Client: The target is a polymerase beta nucleotidyltransferase domain-containing protein from Enterobacterales.

Target sequence: MKVADNKDIPLPGSVEIQPEFWLVIEDVVSRLTLSFHEIIHSIYVYGSVAEGRAKTGKSDLDMTIIFRQKLAQTTTEQLAKIHAELERNNSTVSKIDFDCGFLEEVLSQDNILSWGYWLKHHCRCVYGEDLSQYFQPFKPSRAIAVAVNGDFQQVLSRLITQMKMSSDVIKKQQLLCSAARKLIRSTNILRNEQDDEWPDSLNEHRNWFIARYPSLEKDIDDLMAIGTGGRGNLDDYEKRLITFASWLNAEFLRY

Starting nanobody: EVQLVESGGGLVQPGGSLRLSCAASGFQFLLFNMYWVRQAPGKGLEWVSEIEKFTTDTKYADSVEGRFTISRDNAKNTLYLQMNSLRPEDTAVYYCAKGGPRSPGSGGAIDSRGQGTLVTVSS

Folding the sequences together gives this model.
Amino acid sequence: MKVADNKDIPLPGSVEIQPEFWLVIEDVVSRLTLSFHEIIHSIYVYGSVAEGRAKTGKSDLDMTIIFRQKLAQTTTEQLAKIHAELERNNSTVSKIDFDCGFLEEVLSQDNILSWGYWLKHHCRCVYGEDLSQYFQPFKPSRAIAVAVNGDFQQVLSRLITQMKMSSDVIKKQQLLCSAARKLIRSTNILRNEQDDEWPDSLNEHRNWFIARYPSLEKDIDDLMAIGTGGRGNLDDYEKRLITFASWLNAEFLRY
Amino acid sequence: EVQLVESGGGLVQPGGSLRLSCAASGFQFLLFNMYWVRQAPGKGLEWVSEIEKFTTDTKYADSVEGRFTISRDNAKNTLYLQMNSLRPEDTAVYYCAKGGPRSPGSGGAIDSRGQGTLVTVSS
């Protein structure tokens, strides 16, 4: 019997969204629908808020907004003003991020691994008709792992640069934490195409990685410490992240 | 379909300037973060600069801060990188990149990138 009898990638959990973040979601949905009710199809949350693990003042509110049609320039400018107002009014989150799409684009066959996978496995609908119901659950594949995490070097480079630009120690630690978490999840790109396992949590990624690369247990555990908010020397952490990213890229290129 | 076409690369002497352009199509340009990344020969991809959707805030790698300026013209769906005081270590293929639905400010994915334009800084 294979290790995972479930051949489908898990759907998003139903963990309750934390009440103070739910208030932010309601404020966003109300403000957006007040202004754009005729052109909004559906609104979704993803990330730490959707997973019930957000931290006050530290976590972003990540949202996907699907419009019925492409937006006129004036409508896009209105959206930007509303975004700024919502960020000023909601200190519970560190940032509000709108990933916007339109219905024809989202449902296009060409966008199955981007929009289809994203809506099905990462998004929770909070307004309108849930488009994820039009996609079957996706199965583990290297193509999806690469589509989601093949960009790890660019993301790492950006996060480290932003970390160096900040004078705020707390922000620096958050950026390194984000970089570590990205690298840990990106190890999934090393999967064999026949693997039925699809790790979700950081611990699941770690355990899957160690099973295949036992000699790198210390290396991945160093990343886990960074990715769970461990305190330490920021320069040492940066070096470990860069070294691991270089190894990951070299190992991936063998495939 | 998303298309990103870079231009403006070439050979320039140290201390010189170049302006890169990226023509974007197939998506609502104004709604996405846009990026410049580069790859020097034999090295990995390096993030160079970012310009945010909505706020239009800009950010730069330490190695280019004060020398490079990212900008966008939303009416023309065009991203720019003004590169001044160029150094030999700026030699790379420069790529224009679009953020995706997973492209928030905290570790978001770059969704698409172009084919790149070569910048060579050499005496």

Consultant: All structures and outcomes here are computed predictions, with no experimental measurement behind them.

Client: The first step changes binder Leu31 to Tyr, numbering each chain sequentially. This CDR1 leucine rests against target Thr76 and Cys100. What happens?

Consultant: Computed binding goes down, so Leu31 stays. The variant has no reliable predicted pose, but a larger, more polar ring may fit poorly here.

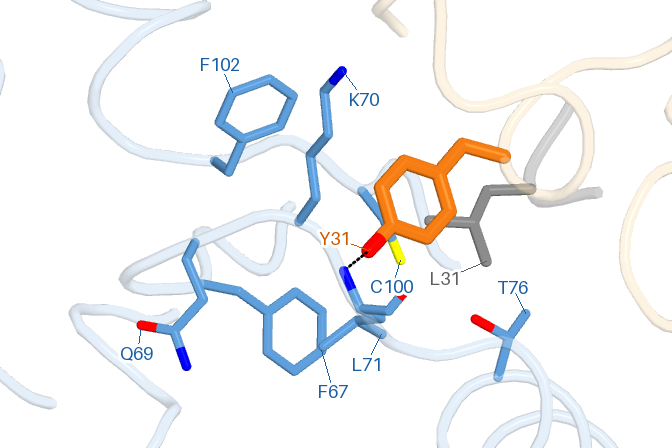
Leu31 to Tyr, with the old side chain gray, the new one orange and target residues, including Thr76 and Cys100, blue. These views use one predicted model apiece and draw its polar contacts as dashes; only those that persist from model to model count as bonds in the text.

Client: In CDR2, Glu52 forms a salt bridge with target Lys95. What about Glu52 to Lys?

Consultant: That lowers computed binding, and Glu52 is retained. The binder's placement becomes uncertain; reversing the charge probably turns attraction to Lys95 into repulsion.

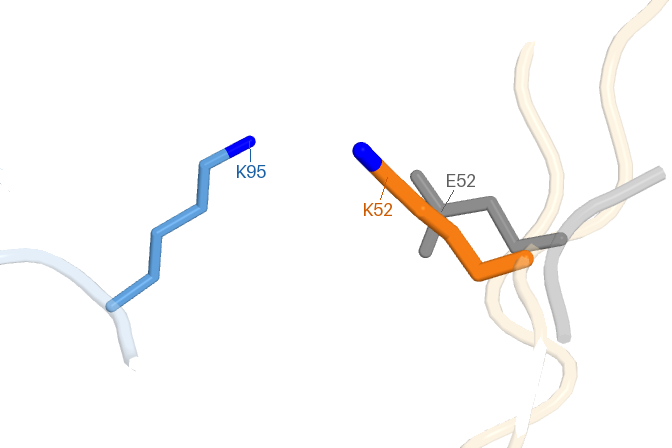
Glu52 to Lys, beside target Lys95.

Client: Next come Arg102 to Lys and Ser106 to Gly, in CDR3. The arginine lies against target Trp118, while the serine has no consistent partner.

Consultant: Computed binding is about level, and neither substitution is kept. In a shifted pose, Lys102 meets target Tyr46, forms a salt bridge with Asp97 and hydrogen-bonds through its backbone to Asp99. Gly106 grazes target Lys182, and binder Trp47 loses target Arg158. Gains and losses may cancel.

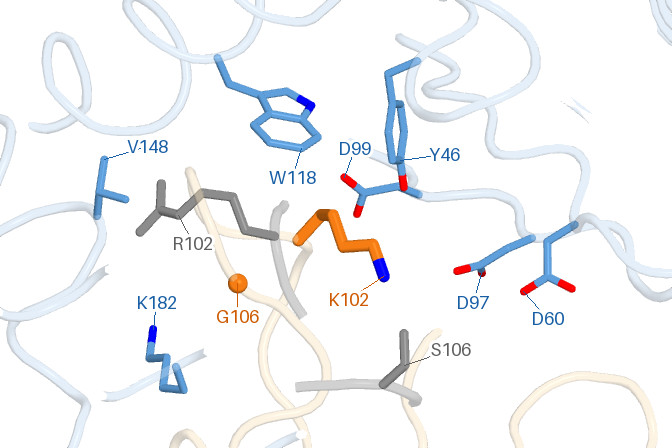
Arg102 to Lys and Ser106 to Gly, with target Tyr46, Asp97, Asp99, Trp118 and Lys182.

Client: What about Arg102 to Phe, at that same Trp118 contact, plus Gly105 to Pro, where the glycine has no regular partner?

Consultant: Computed binding goes up, making this the parent sequence for the next step. Phe102 sits against target Ser114, Trp115 and Trp118, and Pro105 brushes Lys182. Binder Ser103 gains hydrogen bonds to target Asp97 and Asp99. A hydrophobic side chain plausibly suits the tryptophans, though neither substitution can be credited alone.

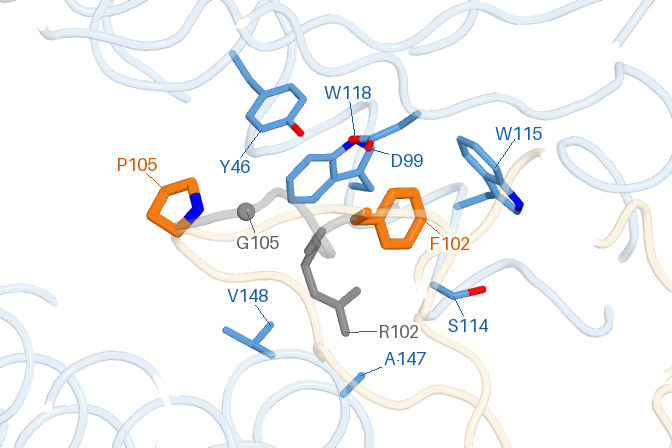
Arg102 to Phe and Gly105 to Pro, with target Ser114, Trp115 and Trp118.

Client: And Phe29 to Ile? This CDR1 residue makes no lasting contact with the target.

Consultant: Computed binding rises, and Ile29 joins the parent sequence. It has no lasting contact either, but neighboring Gln28 now touches and hydrogen-bonds to target Thr76 while leaving Lys70. The effect may be indirect, through loop shape.

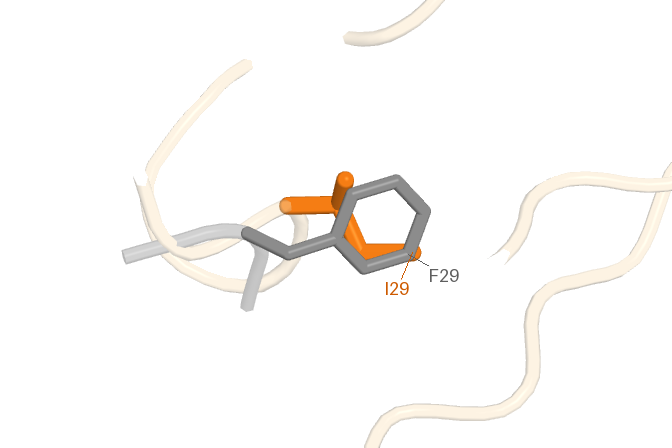
Phe29 to Ile, with no target residue near enough to draw.

Client: Now take Phe54 to Leu with Ser103 to Gly. Phe54, in CDR2, contacts target Leu79, Ala80, His83, Phe98 and Cys100. Ser103 leans on target Tyr46 and hydrogen-bonds to it and Asp97.

Consultant: The pair raises computed binding, and both are carried forward. Leu54 keeps the ring's partners except Cys100, and the Gly103 backbone hydrogen-bonds to target Tyr46 and Asp99. Leucine may fit the largely hydrophobic patch more easily, or glycine may help the loop settle; this step cannot separate them.

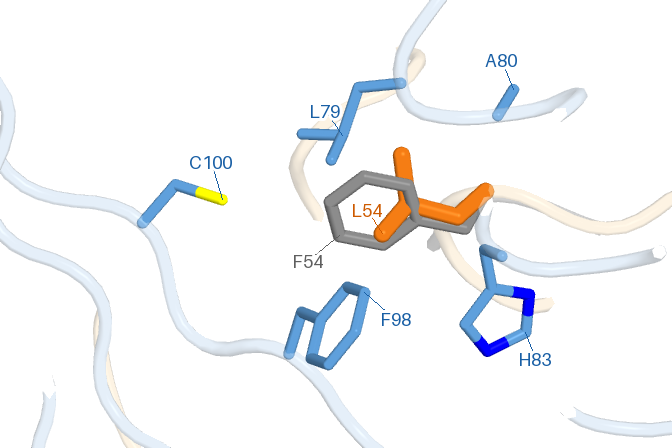
Phe54 to Leu, among target Leu79, Ala80, His83, Phe98 and Cys100.

Client: What follows from Lys53 to His with Leu54 to Gly? Leu54 covers that patch, while Lys53 forms a salt bridge with target Asp99 and a hydrogen bond to the Phe98 backbone.

Consultant: Computed binding goes down sharply, and the parent sequence stands. No dependable pose emerges. Giving up both a positive charge and a hydrophobic side chain is a likely cause.

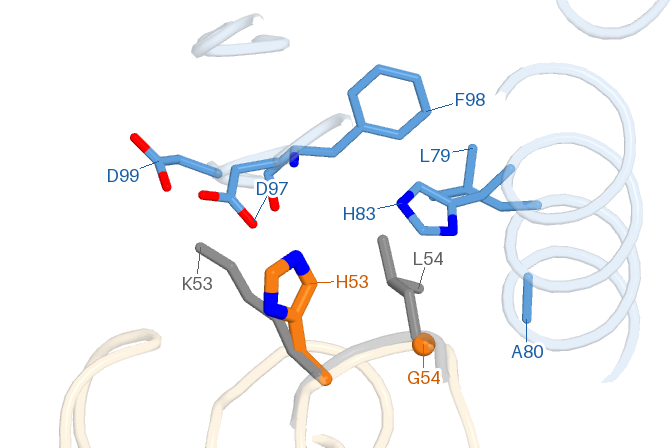
Lys53 to His and Leu54 to Gly, overlaid on the parent pose near target Leu79, His83, Phe98 and Asp99.

Client: How about Gly103 to Ser with Pro105 to Leu? Gly103 has its backbone bonds to target Tyr46 and Asp99. Pro105 now touches target Trp118 and His122, with a backbone hydrogen bond to Lys182.

Consultant: There is little change in computed binding, so neither is adopted. Ser103 hydrogen-bonds to target Asp97 and, by its backbone, Asp99, while Leu105 meets Trp118 and Val148. Binder Glu50 gains a salt bridge with target Arg158, and binder Pro104 reaches Trp118. The new contacts seem comparable to the old.

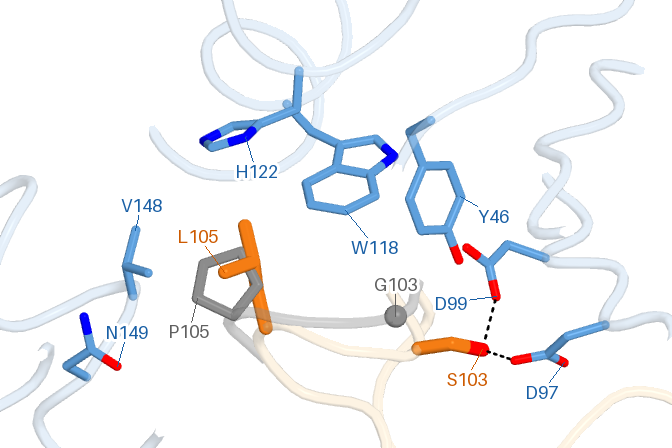
Gly103 to Ser and Pro105 to Leu, with target Asp97, Asp99, Trp118 and Val148.

Client: Suppose Glu52 to Trp accompanies Leu54 to Phe, at the target's Lys95 salt bridge and the patch around Leu79 and Phe98.

Consultant: Computed binding falls, and the pair is set aside. Trp52 only skims Lys95, while Phe54 adds target Cys100. Binder Glu50 pairs with target Arg158, but binder Leu30 loses target Glu77. Losing the Lys95 bridge could contribute, consistent with the lysine variant, though Phe54 may share the cost.

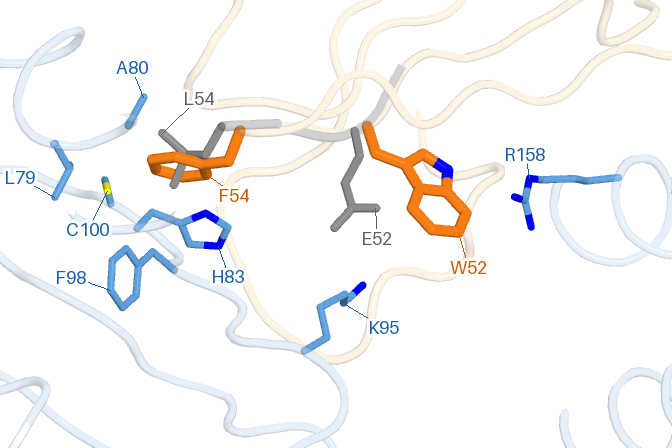
Glu52 to Trp and Leu54 to Phe, with target Leu79, Lys95, Phe98 and Cys100.

Client: Glu50, in CDR2, hydrogen-bonds to target Gln162. What does Glu50 to Ser do?

Consultant: It brings computed binding down, so Glu50 remains. Serine finds no stable partner. It is probably too short to reach Gln162, and it removes a negative charge near target Arg158.

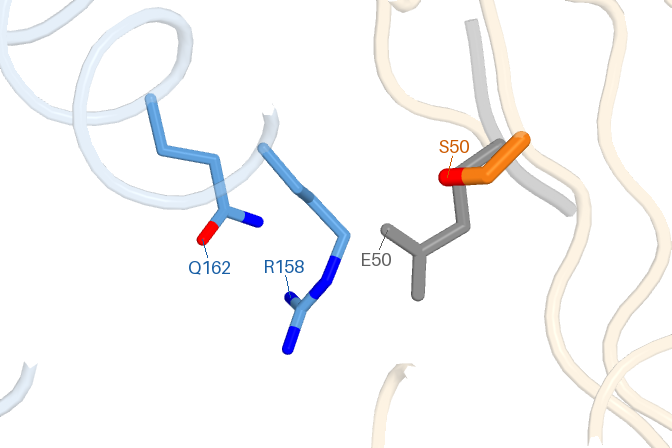
Glu50 to Ser, with target Arg158 and Gln162.

Client: Consider Phe102 to Ile with Ser106 to Tyr. Phe102 lies against target Ser114, Trp115 and Trp118, and Ser106 just reaches Val148.

Consultant: Computed binding holds roughly steady, leaving the parent sequence unchanged. Ile102 keeps the same partners, and Tyr106 contacts target Ser114 and Trp118. That addition may be offset as binder Leu30 loses target Ala80 and binder Gly103 loses its bond to Tyr46.

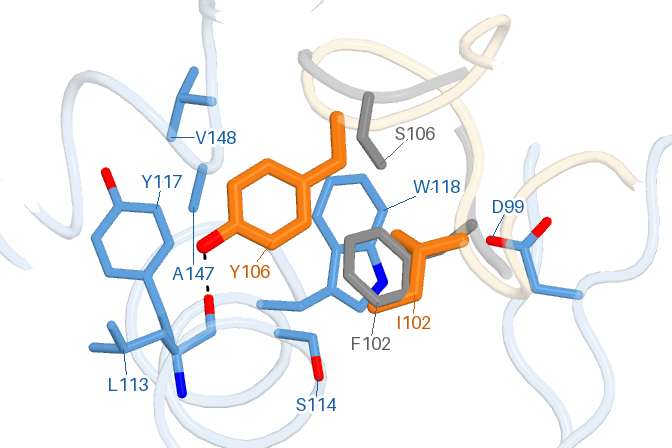
Phe102 to Ile and Ser106 to Tyr, with target Ser114, Trp118 and Val148.

Client: What about Pro105 to Leu alone, given the proline's contacts with target Trp118, His122 and Lys182?

Consultant: Computed binding hardly moves, and Pro105 stays. Leucine trades those partners for target Val148, while binder Pro104 takes up Trp118, perhaps compensating.

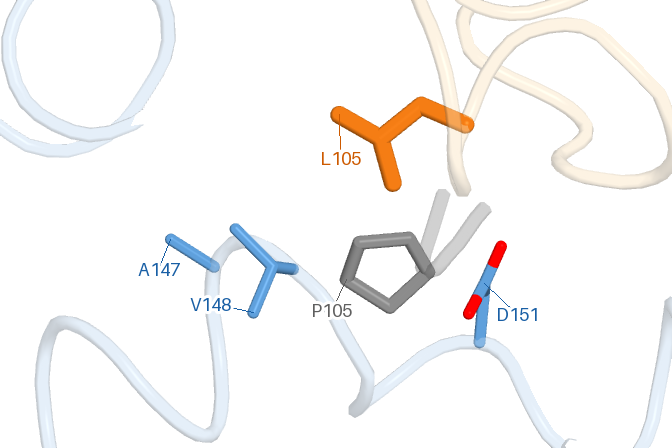
Pro105 to Leu, with the parent overlaid on the new pose near target Ala147, Val148 and Asp151.

Client: Another step pairs Gln28 to Thr with Lys53 to Ser. Gln28 hydrogen-bonds to target Thr76 and the Leu71 backbone, and Lys53 engages target Phe98 and Asp99.

Consultant: A large drop in computed binding follows, and neither is kept. The pose is too uncertain to assign contacts, but both shorter side chains may fail to reach their partners, and serine cannot replace the salt bridge.

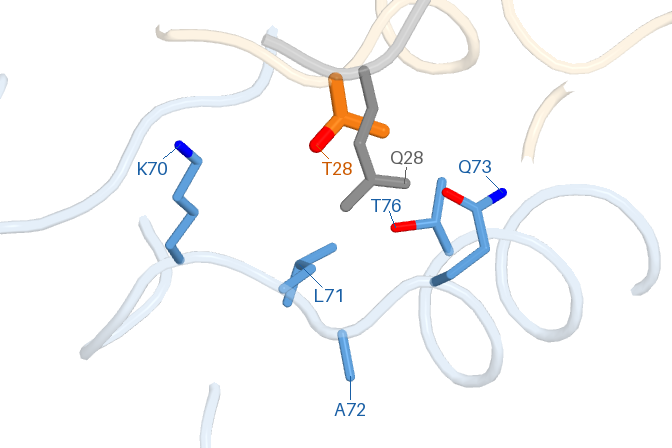
Gln28 to Thr, near target Leu71, Gln73 and Thr76.

Client: And Glu52 to Tyr with Lys53 to His, replacing the residues paired with target Lys95 and Asp99?

Consultant: Computed binding goes down steeply, so the parent sequence is retained. There is no trustworthy pose, but neutral tyrosine and mostly uncharged histidine would presumably forfeit both salt bridges.

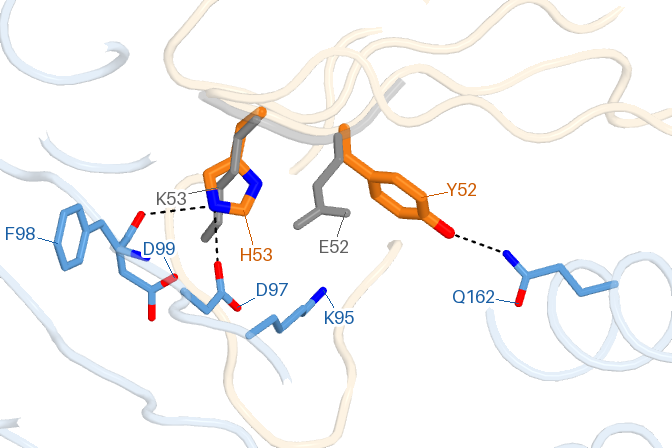
Glu52 to Tyr and Lys53 to His, with target Lys95, Phe98 and Asp99.

Client: What does Phe102 to Leu do, where the ring meets target Ser114, Trp115 and Trp118?

Consultant: It leaves computed binding about the same, and Phe102 stays. Leucine keeps those partners, although binder Asp62 loses target Lys164 and binder Gly103 loses its bond to Tyr46. An aromatic ring appears unnecessary here.

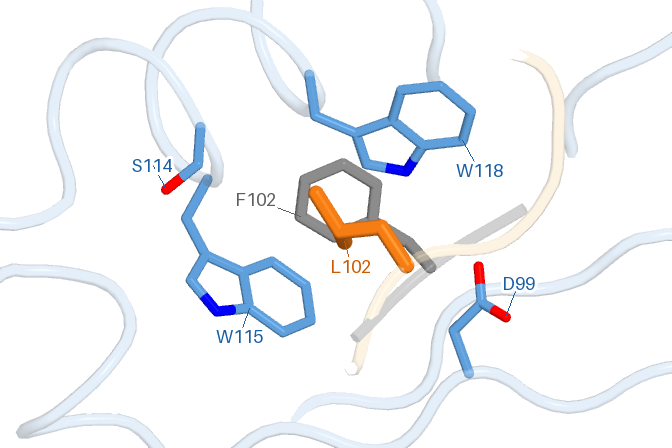
Phe102 to Leu, against target Ser114, Trp115 and Trp118.

Client: Which design comes out best overall?

Consultant: The one carrying Phe29 to Ile, Phe54 to Leu, Arg102 to Phe, Ser103 to Gly and Gly105 to Pro. Its computed binding is far above the starting nanobody's, and its interface is predicted with confidence.

Its sequence is: EVQLVESGGGLVQPGGSLRLSCAASGFQILLFNMYWVRQAPGKGLEWVSEIEKLTTDTKYADSVEGRFTISRDNAKNTLYLQMNSLRPEDTAVYYCAKGGPFGPPSGGAIDSRGQGTLVTVSS

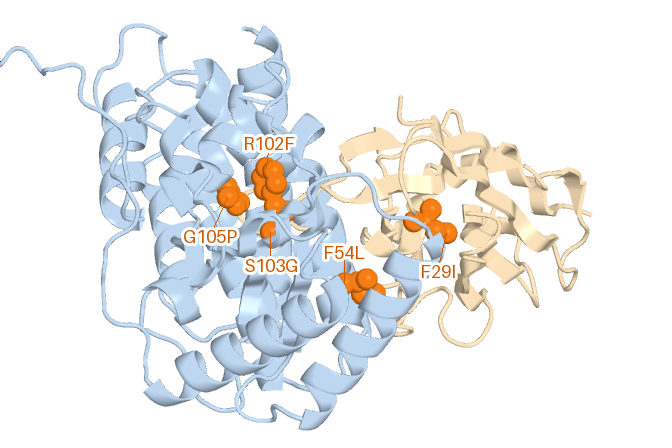
The whole complex, with the target pale blue, the binder pale orange and side chains that differ from the start as orange spheres.

Client: So what does this target want from a binder?

Consultant: The predictions favor a charged CDR2, with binder Glu50 reaching target Gln162, Glu52 facing Lys95, and Lys53 facing Asp99, although Lys53 is never changed alone. They also favor hydrophobic binder residues: Leu31 against target Thr76 and Cys100, Leu54 by Leu79 and Phe98, and Phe, Leu or Ile at 102 against Trp115 and Trp118.

Elsewhere in the binder, Ile is preferred to Phe at 29, Gln28 supplies hydrogen bonds, and framework Trp47, never varied, lies along the target helix bearing Arg158. Binder positions 103, 105 and 106 tolerate some variation. The predictions argue against tyrosine at 31, serine at 50, charge reversal at 52, and combinations that strip the CDR2 salt bridges or the side chain at 54.